Shaping a nanobody against Psychrosphaera acylphosphatase

The target is an acylphosphatase from Psychrosphaera. The site combines neighbouring helices, bearing both hydrophobic and polar side chains, with an adjacent loop.

Target sequence: MKTYKYIVTGKVQGVWFRKNTKQIATQLGMTGYANNLVTGQVKVMATGTDEQHKELKAFLHVGSENAEVQTVDTEEMPQTSFEDFTTG

Starting nanobody: QVQLVETGGGLVQAGGSLRLSCAASGSISSLRGMGWFRQAPGKEREFVATITSVANITYYADSVKGRFTISRDNGKNMVYLQMHSLKPEDTAIYYCAAGTSFISRKPSEYKYWGQGTQVTVSS

Structure prediction before any mutation:
Amino acid sequence: MKTYKYIVTGKVQGVWFRKNTKQIATQLGMTGYANNLVTGQVKVMATGTDEQHKELKAFLHVGSENAEVQTVDTEEMPQTSFEDFTTG
Amino acid sequence: QVQLVETGGGLVQAGGSLRLSCAASGSISSLRGMGWFRQAPGKEREFVATITSVANITYYADSVKGRFTISRDNGKNMVYLQMHSLKPEDTAIYYCAAGTSFISRKPSEYKYWGQGTQVTVSS
Repeated sequence: MKTYKYIVTGKVQGVWFRKNTKQIATQLGMTGYANNLVTGQVKVMATGTDEQHKELKAFLHVGSENAEVQTVDTEEMPQTSFEDFTTG
Repeated sequence: QVQLVETGGGLVQAGGSLRLSCAASGSISSLRGMGWFRQAPGKEREFVATITSVANITYYADSVKGRFTISRDNGKNMVYLQMHSLKPEDTAIYYCAAGTSFISRKPSEYKYWGQGTQVTVSS
């Protein structure tokens, strides 16, 4: 189990990106959150297996139907426990 | 190794409806997205709609939004394209496609393809 921070840049707020991220992460069995940043980016913190992170990263590069993802910046974080996957 | 078989094509008048089905068999547990592309005579194969196998997230070409609905069976082995308000420009061979990575609008990212089913929309 590892925790990664994903900073998603692009047209990613107001396009259901966080909702779809939560749906994907929950179905994969991951915990964490997807939160809008004041910069217009979305911050995703997720805890899961290497395989789950591979799948989540692939989704984040695609995004929701109306999203336009430019970059996904990835950073490994100290392992953190979350109870579920939330949005904010 | 995945095999895809399309059914449901045919001739329909403009304004009509059709439902396409795609049955997947083989090593389907590795699939992450399935969808539909179409090819009209003299044109390149173009994206129509796709759906993820995780969370059933859908993606549509602008030309079909509001008219076509993609869905799949809970068992992950059937994908459907419900087409309404069909236009002559929807005439094409419709291909089912499947891939092992999350969804792309590009045909080159799909590993598996069906043989296609003809949809003809008369005016």

All structures and binding outcomes here are computed rather than measured. Numbering runs sequentially along each chain, without an antibody scheme, and residues belong to the binder unless assigned to the target.

Initially, CDR2 residues V54, A55 and I57 lie against the helix carrying target I24, while Y59 meets the loop around target G63. R32 in CDR1 and F102 in CDR3 reach the helix carrying target E55. Each candidate is compared with the parent sequence, the best design so far.

1. Binding with R32N+A55M+Y59H is predicted to worsen sharply. In the parent sequence, R32 forms a salt bridge with target E55, A55 rests against target Q23 and I24, and Y59 hydrogen-bonds to the backbone of target G63. The candidate has no reliable placement, and the lost charge, added bulk and changed ring cannot be judged separately.

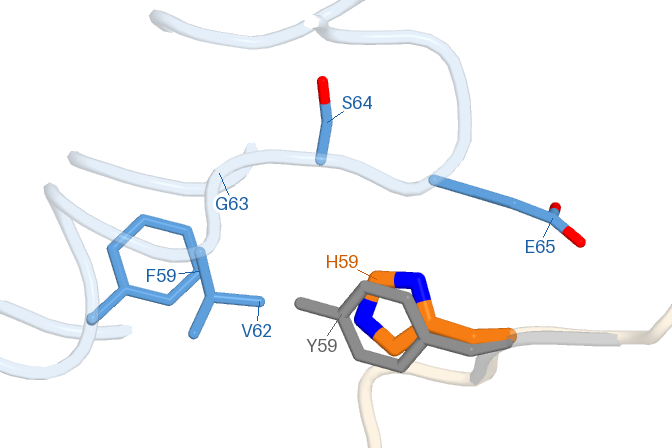
Y59H is overlaid on the parent pose near target V62, G63 and E65, with the old side chain gray, the new one orange and target residues blue. These views use one predicted model apiece and draw its polar contacts as dashes; the discussion ignores those that don't recur across predictions.

2. Under the Y59F variant, interaction with the target is expected to be strongly disfavoured. Y59 lies along target V62, S64 and E65 while bonding to target G63. Phenylalanine lacks only the hydroxyl, yet no convincing complex emerges, suggesting that this hydrogen bond anchors the binder to the loop.

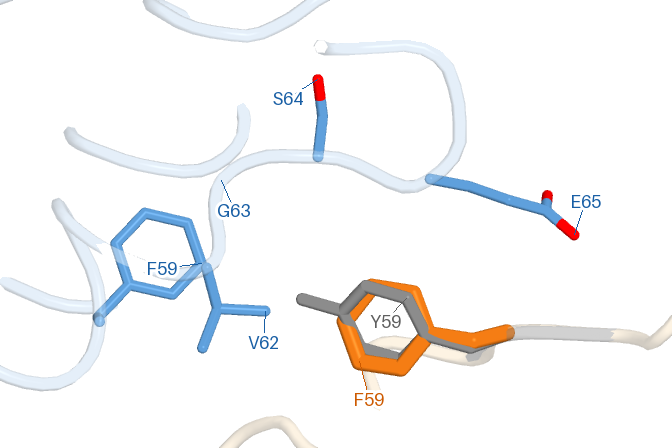
Y59F is overlaid on the parent pose beside target V62, G63, S64 and E65.

3. Following V54I, the modeled complex shows greatly improved binding. Valine contacts target I24, Q27 and L28, whereas isoleucine keeps only the first two. Its extra carbon may fit the helix surface better, although the contacts alone do not explain the gain. V54I enters the parent sequence.

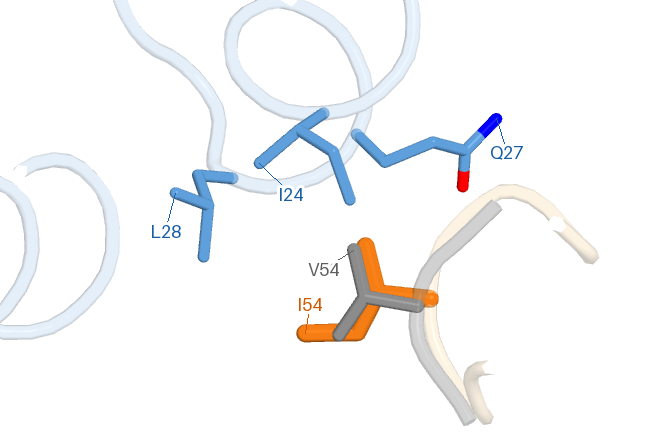
V54I is shown with target I24, Q27 and L28.

4. What is modeled here is A55G+I103E+K106S, and it appears to impair binding. G55 trades alanine's packing against target Q23 and I24 for backbone hydrogen bonds to target Q23 and Q27. I54 also gains target L28, and I57 gains target Q23. In CDR3, position 103 still grazes target V62, and position 106 remains without a stable partner. Extra contacts evidently need not make a better design.

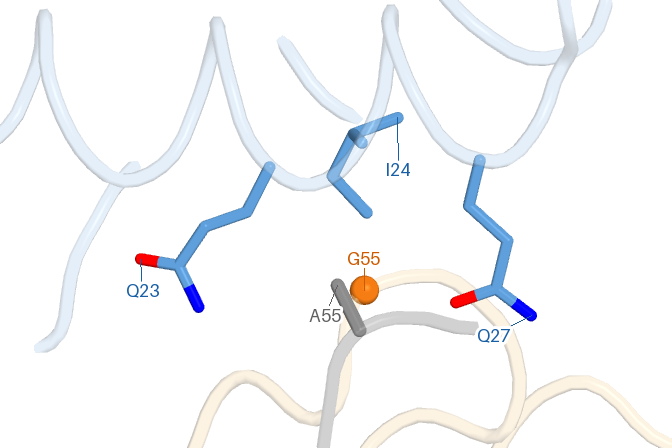
A55G is shown with target Q23, I24 and Q27.

5. Honestly, the I57N+Y59W+R105S mutant looks like a large step backward in prediction. The parent's I57 sits against target N20, I24 and F59, Y59 holds the loop, and R105 brushes target E65. No dependable pose remains. A polar asparagine on a largely hydrophobic patch, or a bulky tryptophan lacking the hydroxyl, could be responsible.

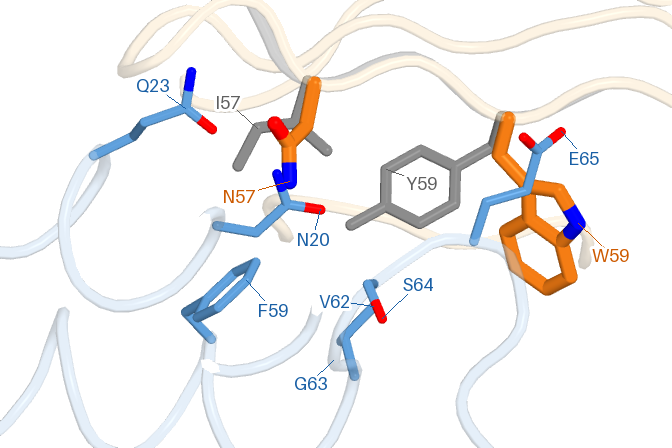
Y59W+I57N is overlaid on the parent pose near target N20, F59, G63 and E65.

6. Binding with A55G+K106S is predicted to worsen. The G55 backbone bonds to target Q27, I54 shifts from target I24 to L28, and I57 exchanges target F59 for Q23. S106 finds no lasting partner. This pair is therefore unfavourable even without I103E, though neither mutation is tested alone.

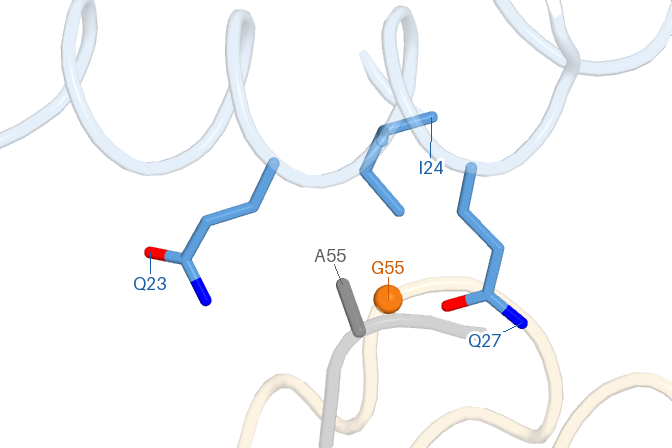
A55G appears beside target Q23, I24 and Q27.

7. Under the R32K+I54L variant, interaction is expected to be strongly disfavoured. The model cannot place this binder with confidence. Lysine keeps the charge but may not reproduce arginine's pairing with target E55, while leucine branches differently from isoleucine and may fit target I24 and Q27 poorly.

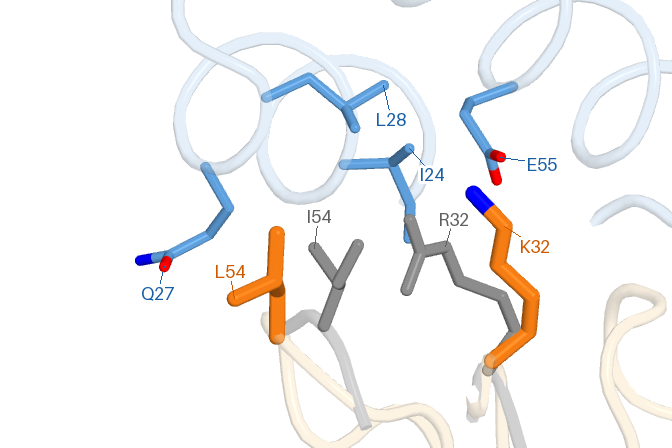
I54L+R32K is overlaid on the parent pose with target I24, Q27, L28 and E55.

8. Following I103E+S104P, the complex shows improved binding in the model. Serine has no consistent contact, but P104 settles against target V62 and may also stiffen CDR3. E103 only skims that valine, as isoleucine does, and F102 loses contact with target E55. Proline offers the more visible explanation, but either mutation could contribute. Both are carried forward.

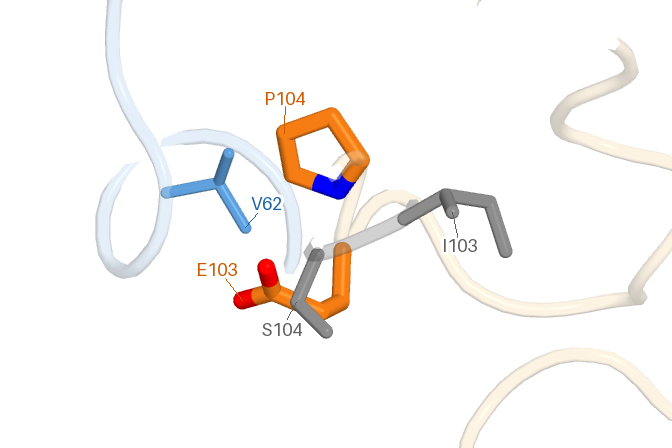
S104P+I103E is shown with target V62.

9. Modeling Y59K+F102H+R105I suggests severely impaired binding. In the parent sequence, F102 nestles against target I24, A58 and F59, and R105 now hydrogen-bonds to the backbone of target E65. The mutations replace two side chains that bond to the target loop and put a more polar ring at a hydrophobic patch. Any of these might explain the lack of a credible pose.

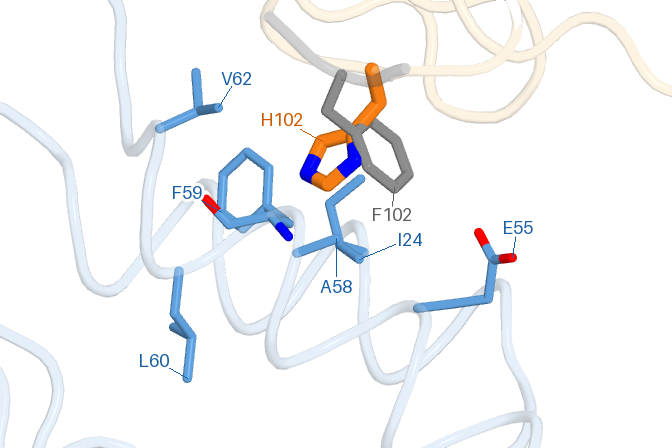
F102H is overlaid on the parent pose near target I24, E55, A58 and F59.

10. The T58S+Y59L+F102L mutant looks like a major predicted setback. T58 only brushes target E65, so the likelier cause is the loss of two aromatic side chains, one on the target loop and one across the helices. Leucine is hydrophobic but supplies neither a flat ring nor a hydroxyl. The candidate's placement is unresolved.

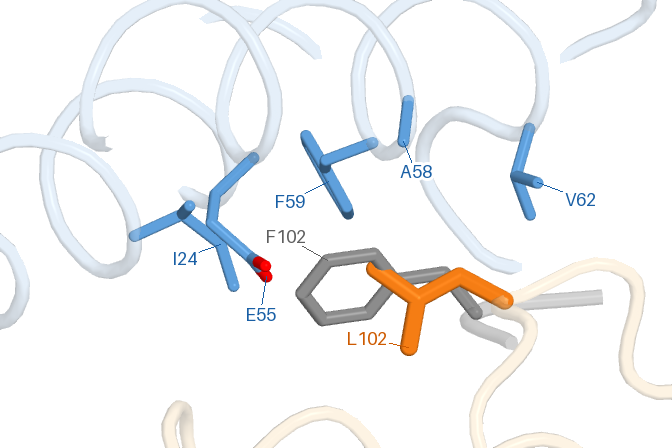
F102L is overlaid on the parent pose near target I24, A58, F59 and V62.

11. Computed binding with I54Q+F102A+P104A worsens greatly, leaving no trustworthy pose. Glutamine brings polarity to the position touching target I24 and Q27. The alanines remove the ring against target A58 and F59 and the proline against target V62. Lost hydrophobic packing is a plausible shared cause.

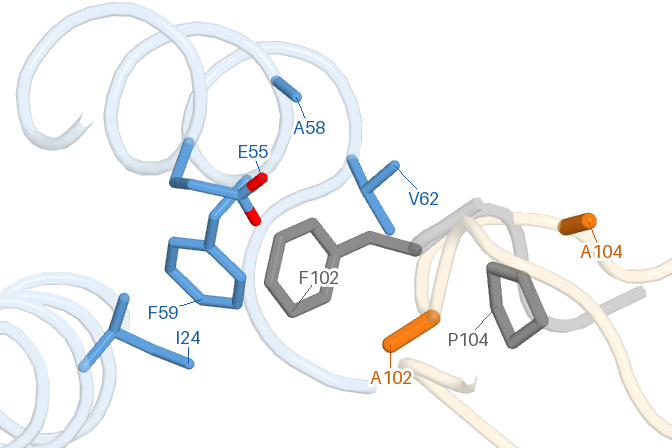
F102A+P104A is overlaid on the parent pose near target I24, A58, F59 and V62.

12. Under the I57R+Y59K variant, interaction is predicted to be heavily disfavoured. Long, positively charged side chains replace the isoleucine facing target N20, I24 and F59 and the tyrosine bonded to target G63. No clear arrangement emerges, perhaps because burying charge is costly and the tyrosine is missing again.

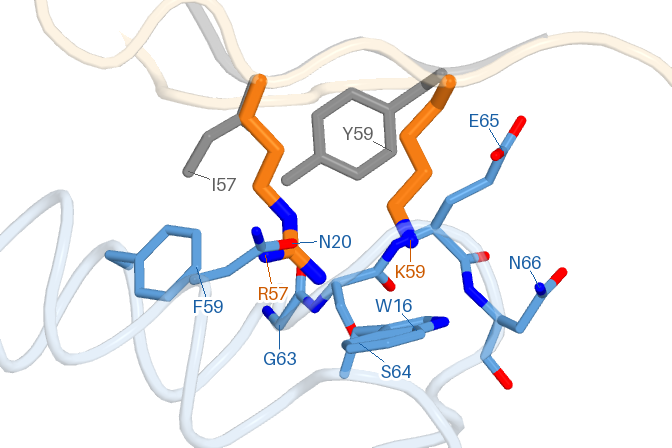
I57R+Y59K is overlaid on the parent pose near target W16, N20, F59, G63 and E65.

13. Following E103M, the modeled complex shows impaired binding. Both side chains merely graze target V62, and I54 even gains target L28, so the contacts do not account for the decline. This single mutation does show that glutamate is preferred to methionine here, possibly because it suits a position at the edge of the interface.

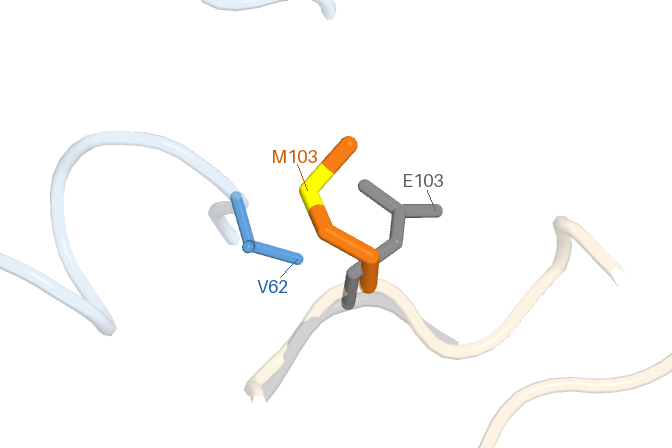
E103M is shown with target V62.

14. What is modeled in this case is S53T+A55G+I57V, and it appears to enhance binding. T53 gains a light touch on target Q27, the G55 backbone bonds to target Q23 and Q27, and the smaller V57 retains target N20, I24 and F59. I54 moves from target I24 to L28. Since A55G also occurs in two poorer candidates, its value may depend on the accompanying mutations. All three join the parent sequence.

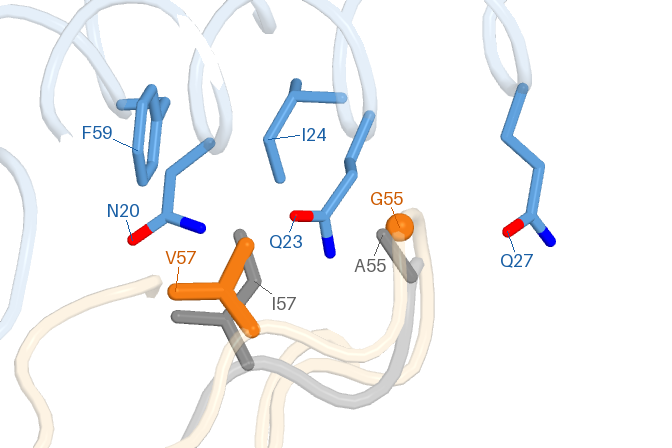
I57V+A55G is shown with target N20, Q23, I24, Q27 and F59.

15. Honestly, the N56D+V57I mutant looks like a wash in prediction. Position 56 stays in marginal contact with target Q23 and Q27, I57 adds target Q23, and I54 regains target I24. The added packing brings no clear net benefit, and the parent sequence stands.

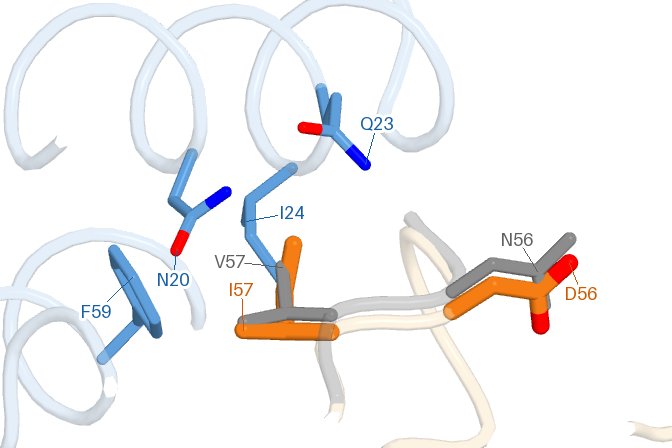
V57I+N56D is shown with target N20, Q23, I24 and F59.

16. Binding with I54P+N56T+F102L is expected to worsen drastically. In the parent sequence, I54 meets target Q27 and L28, F102 meets target E55, A58 and F59, and N56 is peripheral. Proline may distort CDR2 and leucine may underfill the ring's space, but without a settled pose both ideas remain inferences.

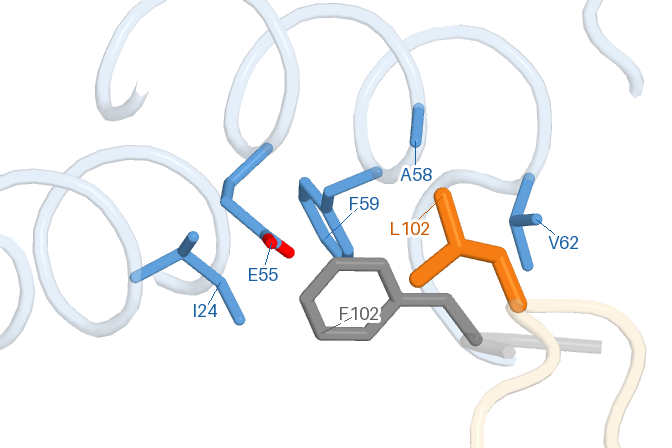
F102L is overlaid on the parent pose beside target E55, A58 and F59.

17. Under the V57I+E103K variant, interaction is predicted to be strongly disfavoured. I57 again adds target Q23, while K103 loses the faint contact with target V62. Because V57I is tolerated in candidate 15, the charge reversal is the likelier cause, although so small a contact change does not explain so large a drop.

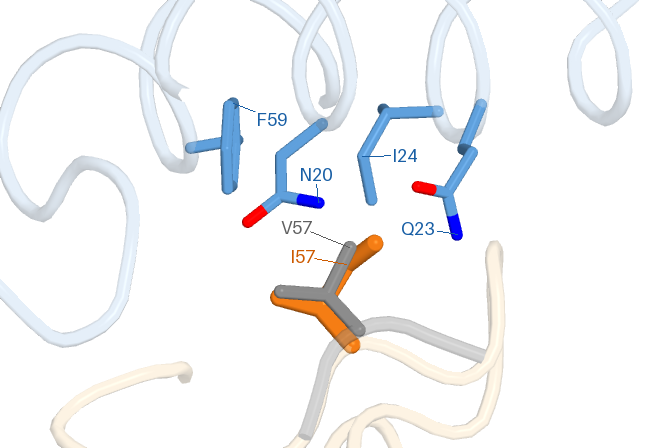
V57I is shown with target N20, Q23, I24 and F59.

The best design is candidate 14, which carries S53T+V54I+A55G+I57V+I103E+S104P. It is predicted to bind far better than the starting nanobody, with a confidently modeled interface.

Final sequence: QVQLVETGGGLVQAGGSLRLSCAASGSISSLRGMGWFRQAPGKEREFVATITTIGNVTYYADSVKGRFTISRDNGKNMVYLQMHSLKPEDTAIYYCAAGTSFEPRKPSEYKYWGQGTQVTVSS

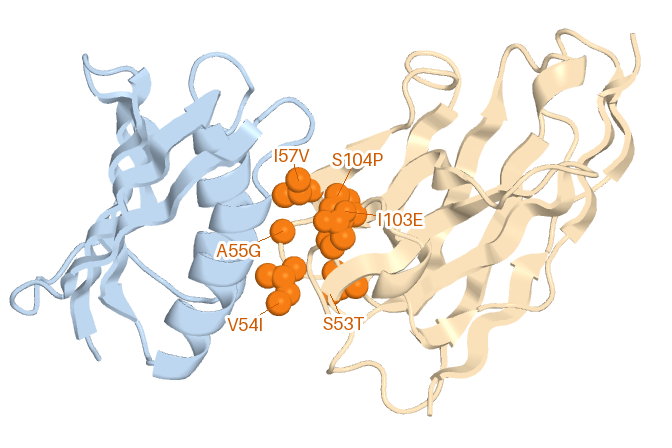
The whole final complex shows the target in pale blue and the binder in pale orange, with side chains changed from the start as orange spheres.

Against the target loop, the predictions favour tyrosine at binder position 59, bonded to the backbone of target G63. Y60 and R105 add hydrogen bonds to target E65, and P104 covers target V62. Against the helices, they favour branched hydrophobic side chains: isoleucine at 54 and valine or isoleucine at 57. G55 offers its backbone to target Q23 and Q27, and is favoured in the company of T53 and V57. Glutamate is the preferred residue tried at 103, despite scant contact.

The predictions also support keeping R32 paired with target E55 and the F102 ring against target A58 and F59, although both are only ever changed alongside other residues. They argue most directly against removing the Y59 hydroxyl or placing methionine at 103. With less certainty, they discourage polar or charged side chains at 54 and 57, smaller ones at 102, and a positive charge at 103.